# A minibinder against pyrimidine dimer DNA glycosylase

The target was pyrimidine dimer DNA glycosylase: MRMWMVNPRVMCRQHLLGEHVEIHMLIGAIGRGKSVRGYLEKGLLEVHSLYSRHEELVEEMKRRGYCHRSDVEEKWRTVEKLGAIDRKKSLEELAKRCPRCKRRISENRN

The starting binder was: GKYSVKELAKVYDKALDELLDDKGMDVDEALKKAMKAVADYARKQGYDGTDKELGQDLLEAYRNGDDDISEAIVTAFFYNQ

All structures here were modelled, and every effect on binding is a prediction from them, not a measurement.

## Around the target's Arg13 and Gln14

We began with L20F+I73T, and the predicted direction for binding was downward. In the parent, the best design up to that point, binder Leu20 rested against target Tyr66. The larger phenylalanine kept that contact and also reached target Arg13 and Leu17. Meanwhile binder Ile73, which had packed against target Gln14, became a threonine that hydrogen-bonded to it. So far that sounds attractive, but binder Asp21 lost its salt bridge to target Arg13. Perhaps the ring disturbed the arginine, though we could not separate the two substitutions.

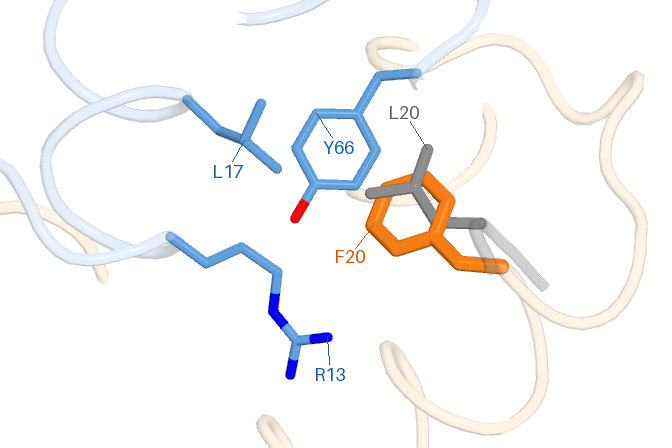
L20F beside target Arg13, Leu17 and Tyr66, with the old side chain in gray, the new one in orange and target residues in blue. In every panel, a dashed line is a polar contact in that particular model; some don't hold up in repeat predictions, and the text doesn't count them.

The D13A+G24N+A39S+S70A change hurt predicted binding badly. Asp13, on the binder's first helix, had formed salt bridges with target Arg13 and Arg100, and alanine kept only the backbone hydrogen bond to Arg13. Binder Ser70, in a loop, had leaned on target Gln14, while alanine found no steady partner. Binder positions 24 and 39 made little or no contact before or after. The whole binder shifted, its Asp21 bridge broke, and its Glu71 came close to the like charge of target Glu22.

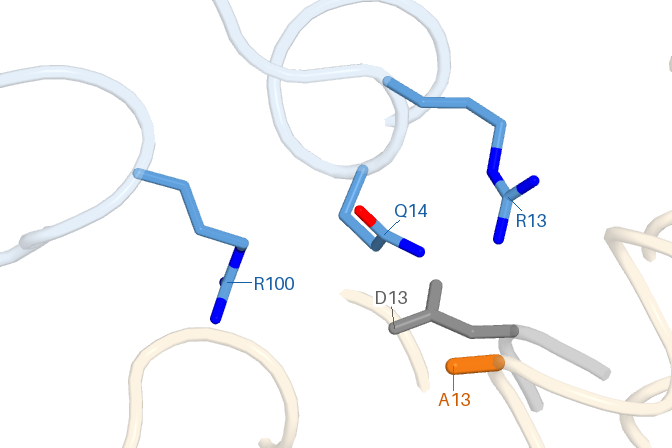
D13A with target Arg13, Gln14 and Arg100.

The D13A+S70A variant was one to drop, with far weaker binding predicted. The model could no longer place the binder with confidence, so there were no new contacts to read. This pair was therefore damaging even without the other two substitutions. Removing a carboxylate from between two target arginines was a plausible cause, but the serine's share remained unknown.

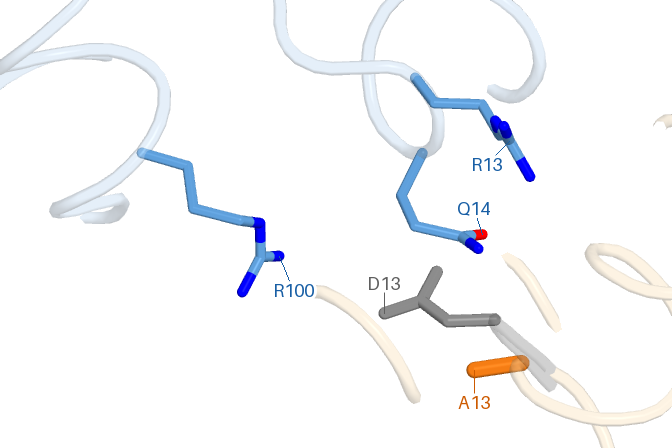
D13A and the target's Arg13, Gln14 and Arg100.

When we made L20I+G24K+D28N+T75L, predicted binding stayed put. Binder Ile20 still touched target Tyr66, Asn28 preserved the aspartate's hydrogen bond to target Ser70, and Lys24 only brushed the surface. The action was on helix 4, where binder Thr75 had just grazed target Met25. Leucine there spread across target Met1, Gly18, Val21, Glu22 and Met25. However, binder Asp13 lost its bridge to target Arg13, and binder Leu16 lost its packing on that residue. Gains and losses may have cancelled, and the parent stayed.

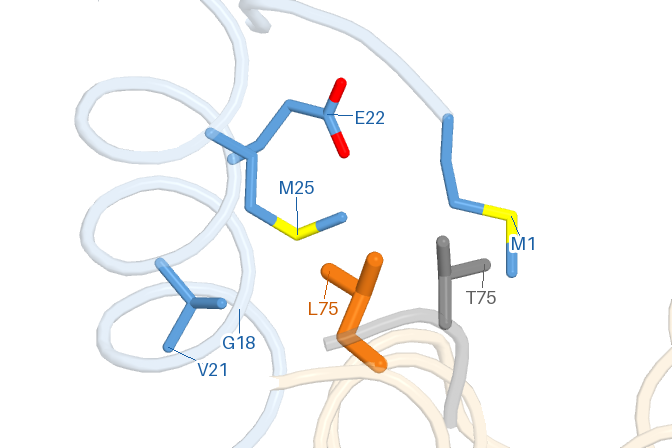
T75L with target Met1, Gly18, Val21, Glu22 and Met25.

For D13N+L16I+V27I+E71N, the computed direction was steeply downward. Again no reliable placement emerged. In the parent, binder Asp13 and Leu16 had both engaged target Arg13, while Glu71 had hardly reached target Met1. Binder Val27, on helix 2, had nestled against target Leu17, Met61 and Tyr66, with a backbone hydrogen bond to Cys67. Asparagine removed the charge at position 13, and isoleucine might have crowded the valine's niche, but neither could be singled out.

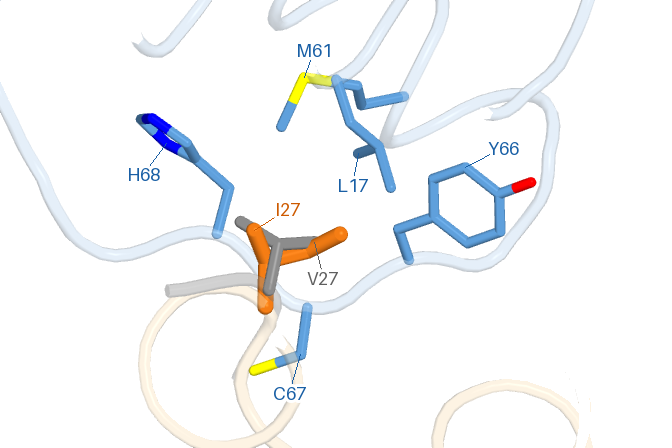
V27I among target Leu17, Met61, Tyr66, Cys67 and His68.

## The target's Cys67–Arg69 loop, Val21 and N-terminus

The D26E+D28M+T75A+N80L change helped predicted binding. Binder Asp26, in the loop before helix 2, had packed on target Arg69 and hydrogen-bonded to its backbone. Glutamate, one carbon longer, did the same and also lay along target Cys67 and His68. Binder Met28 gave up the aspartate's hydrogen bond to target Ser70 and settled on His20, Val21 and His24. Binder Ala75 and Leu80, replacing residues with little or no contact, joined it at target Val21.

Notice that nonpolar side chains now converged on that valine, and burying it together could well have contributed. All four substitutions went into the new parent.

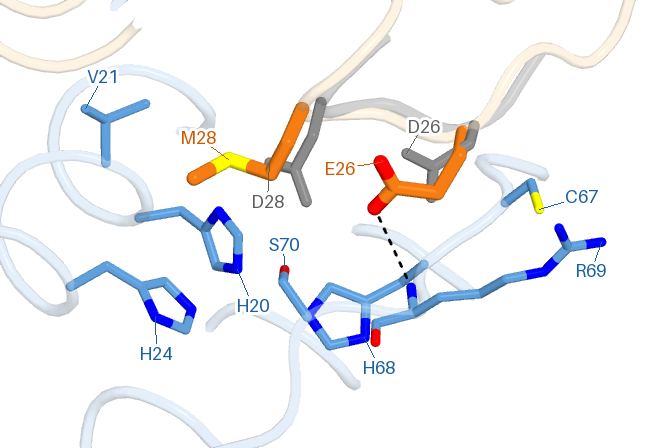
D26E and D28M with target His20, Val21, His24 and the stretch from Cys67 to Ser70.

The A9Y+E26H variant was a drop, expected to bind worse. On helix 1, binder Ala9 had had no regular partner, whereas tyrosine reached target Gln14 and Arg100 and hydrogen-bonded to the arginine. Binder His26 still touched target Cys67 and Arg69, with a hydrogen bond to the latter, but no longer covered His68. Binder Met28 also came away from target His24. My reading is that the tyrosine's new contacts may not have made up for a poorer fit along the loop.

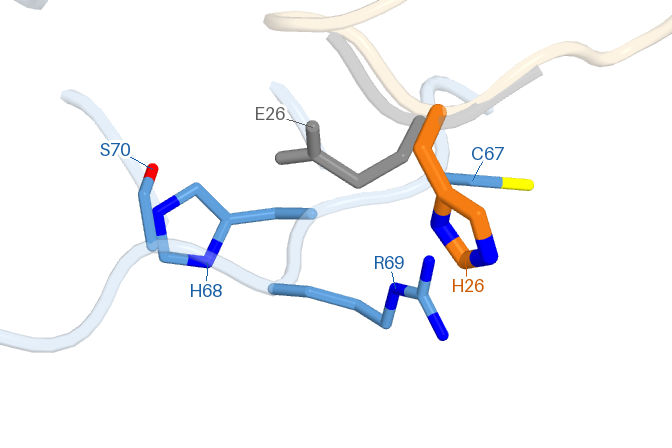
E26H with target Cys67, His68, Arg69 and Ser70.

When we made E71Q, predicted binding went up. Binder Glu71, on helix 4, had packed against target Met1 and Trp4 and hydrogen-bonded to the tryptophan, but it sat close to target Glu22, negative against negative. Glutamine has nearly the same shape, carries no charge, and can donate hydrogen bonds as well as accept them. It kept the bond to Trp4, added one to the backbone of target Arg2, and packed on Met1 and Gly18. This lone substitution earned the credit, probably through both relieved repulsion and the added bond, and it was carried forward.

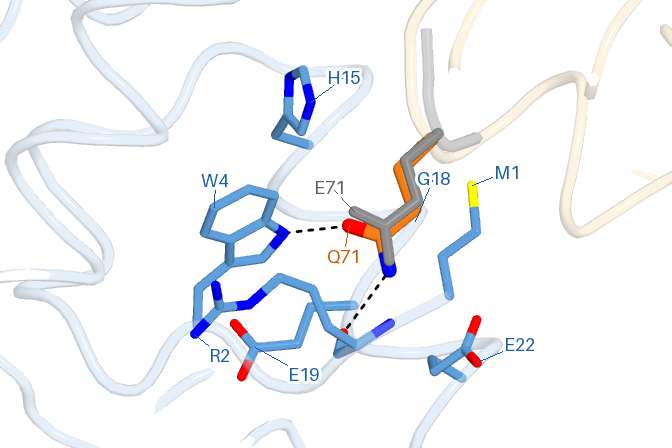
E71Q with target Met1, Arg2, Trp4, Gly18 and Glu22.

For D48T, the predicted effect on binding had no clear direction. This binder loop position made no steady contact as either aspartate or threonine. Removing a charge away from the interface apparently mattered little, and the parent kept Asp48.

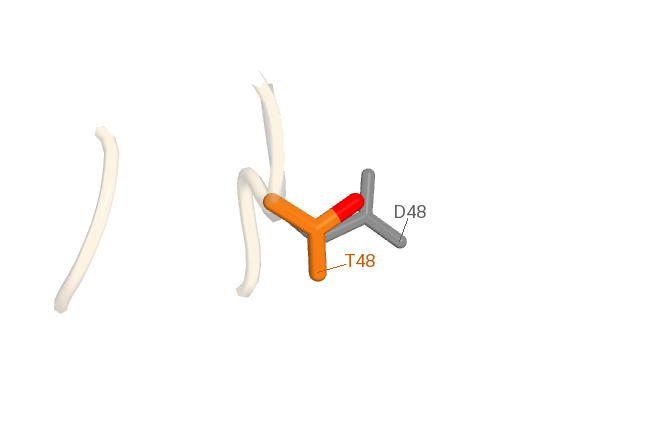
D48T, with no target residue near enough to draw.

The E26D change hurt modelled binding. It undid one member of the earlier group of four, so it gave us a clean comparison. Binder Asp26 retained the packing and backbone hydrogen bond at target Arg69, but lost Cys67 and His68. Farther away, binder Asp21 lost its bridge to target Arg13, and binder Asp13 switched from that arginine to Arg100. Since the charge was unchanged, glutamate's advantage seemed to lie in its reach.

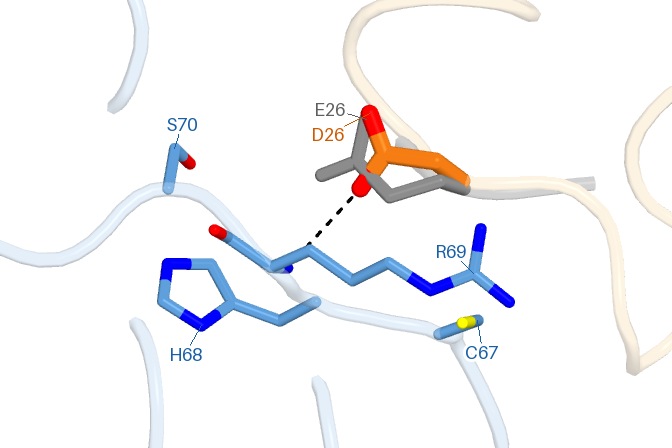
E26D beside the target loop from Cys67 to Ser70.

## The binder's loops

The S70H+I73T variant was another drop, predicted to bind more weakly. Binder Ser70 had packed on target Gln14 and hydrogen-bonded to Arg100, whereas histidine touched His15 instead. Binder Ile73 had only skimmed target Gln14, and threonine made no lasting contact. The binder moved, pulling its Leu59 and Tyr62 off target Met1 and its Met28 off His24. A ring may have been too bulky for the serine's place, although I73T could also have contributed.

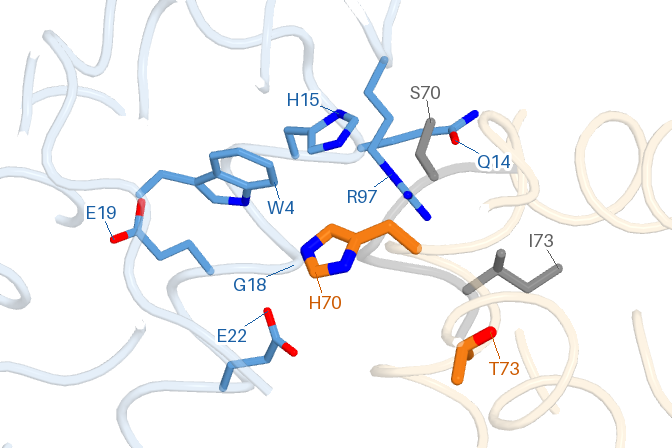
S70H and I73T near target Gln14, His15, Glu19 and Arg97.

When we made E26A+L80Y, expected binding fell sharply. Binder Ala26 still touched target Arg69, but lost the hydrogen bond and the packing on Cys67 and His68. Near the binder's C-terminus, Leu80 had covered target Val21, and tyrosine found no stable contact. Binder Met28 again left target His24. Two neighbouring patches were thinned at once, which probably explains the size of the loss.

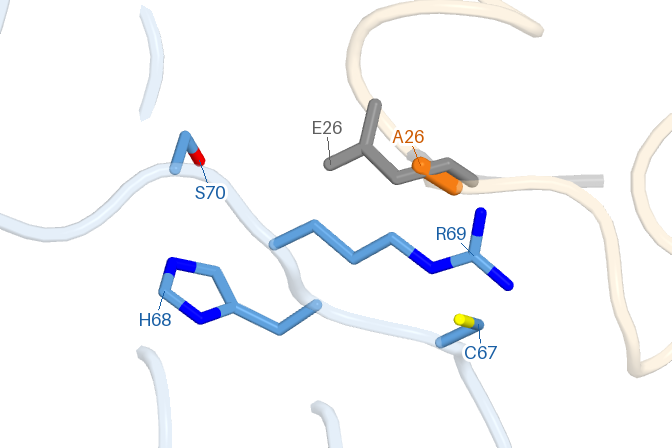
E26A against the target's Cys67, His68, Arg69 and Ser70.

For Y12F+D67P, the predicted direction was upward. Binder Tyr12, on helix 1, had touched target Gln14, while phenylalanine had no consistent partner. In the loop after helix 3, binder Pro67 kept the aspartate's packing on target Pro99 but not its backbone hydrogen bond to Arg100. Both sites thus lost contacts, which hardly explains a gain. Elsewhere, though, binder Asp13 gained a salt bridge to target Arg100, and binder Leu16 returned to Arg13. Proline may also have stiffened the loop. The pair entered the parent together.

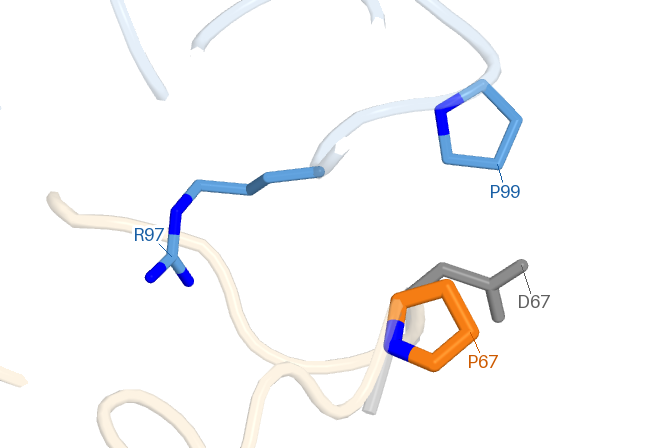
D67P with target Arg97 and Pro99.

## Helix 4 and the contacts flanking it

The Q71M+A72V change hurt computed binding severely. Methionine is about as long as glutamine but lacks its amide. Binder Met71 packed only on target Glu22, and the hydrogen bonds to Arg2 and Trp4 disappeared. Next door, binder Ala72 had sat against target Gln14, bonded backbone to backbone. Valine touched Leu17 and Gly18 as well, but lost that bond. Binder Tyr62 and Val74 also left target Met1, and Leu80 left Val21. Extra nonpolar contact seemed a poor trade for well-placed hydrogen bonds.

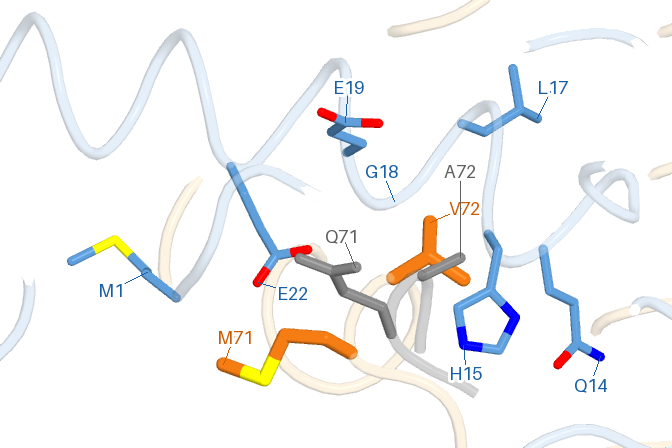
Q71M and A72V with target Met1, Gln14, Leu17, Gly18 and Glu22.

The M28Y+A72H variant was modelled as a weaker binder, and we dropped it. Binder Tyr28 kept methionine's partners, target His20, Val21 and His24, and added Ser70. Binder His72 touched target Gln14 and Leu17 but, like valine before it, lost alanine's backbone bond. Binder Leu16 and Leu31 came off target Arg13 and Leu17, respectively. A larger residue at position 72 may have held the backbones apart, although it was never changed alone.

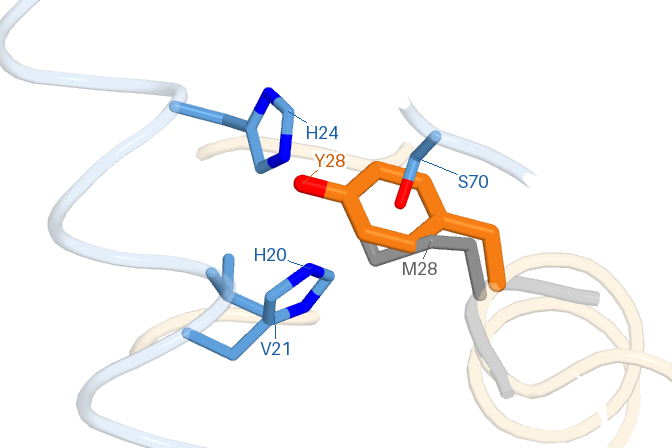
M28Y with target His20, Val21, His24 and Ser70.

When we made M28D+E60D+R63E+Q71E, predicted binding went a long way down. Binder Asp28 recovered its hydrogen bond to target Ser70 at the cost of methionine's packing on His20, Val21 and His24. Binder Glu71 still bonded to target Trp4, but lost Arg2 and again faced the negative Glu22. Positions 60 and 63, on the binder's third helix, stayed out of steady contact. The reversal at 71 agreed with what E71Q had shown, and uncovering the Val21 patch probably added to the loss.

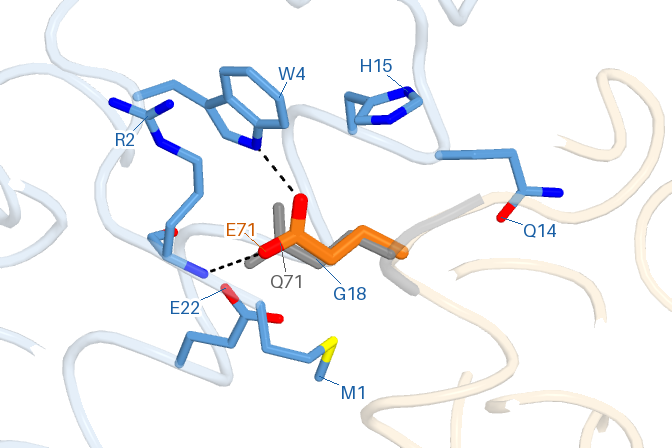
Q71E with target Met1, Arg2, Trp4, Gly18 and Glu22.

For S70K, the predicted direction was downward. Binder Ser70 had touched just target Gln14, while lysine stretched across Cys12, Gln14, His15, Cys98 and Arg100. More contact was evidently not enough. Placing a positive charge beside Arg100 may have been costly, and crowding was also possible, as with histidine here. The parent kept its serine.

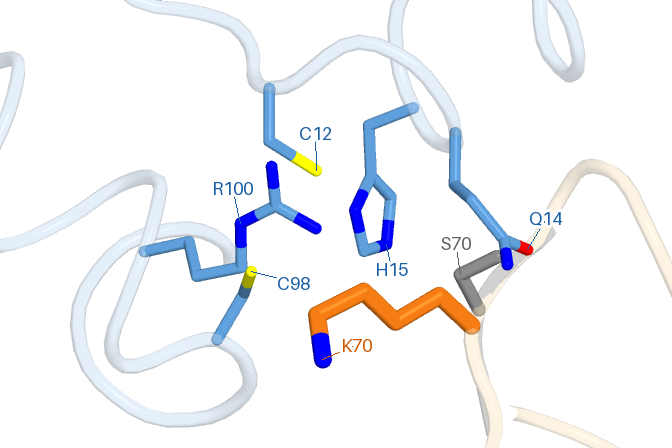
S70K among target Cys12, Gln14, His15, Cys98 and Arg100.

## What the target asked of a binder

The best design carried Y12F+D26E+D28M+D67P+E71Q+T75A+N80L. It was predicted to bind far better than the starting binder, with a confidently modelled interface.

Its sequence was: GKYSVKELAKVFDKALDELLDDKGMEVMEALKKAMKAVADYARKQGYDGTDKELGQDLLEAYRNGDPDISQAIVAAFFYLQ

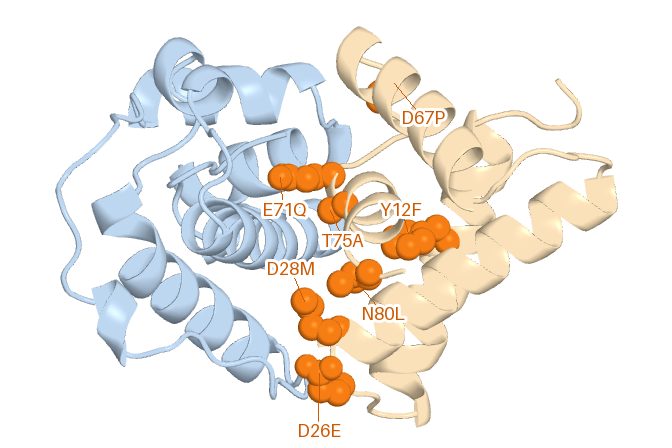
The final complex, with the target in pale blue, the binder in pale orange and side chains that differ from the start as orange spheres.

The predictions favored acidic residues on the binder's first helix, with Asp17 and Asp21 facing target Arg13, and Asp13 facing Arg100. Along the target's Cys67–Arg69 loop, they favored the reach of glutamate at binder position 26, with Val27 packed beside it. Toward the target's N-terminus, they favored a neutral amide, Gln71, able to bond with Arg2 and Trp4 without repelling Glu22. These preferences at 26 and 71 were each backed by a single substitution.

With less certainty, they favored nonpolar cover for target Val21 from binder Met28, Ala75 and Leu80, and proline at 67 against target Pro99. Binder Leu59, Tyr62 and Val74 supplied the packing on target Met1. Near target Gln14, the models preferred small residues, Ser70 and Ala72.

The things to avoid, by these predictions, were losing the charge at binder position 13, shortening 26, putting an acid at 71 or probably 28, and adding bulk at 70 or 72. Larger side chains often touched more of this target without improving predicted binding, frequently while a salt bridge or hydrogen bond was lost.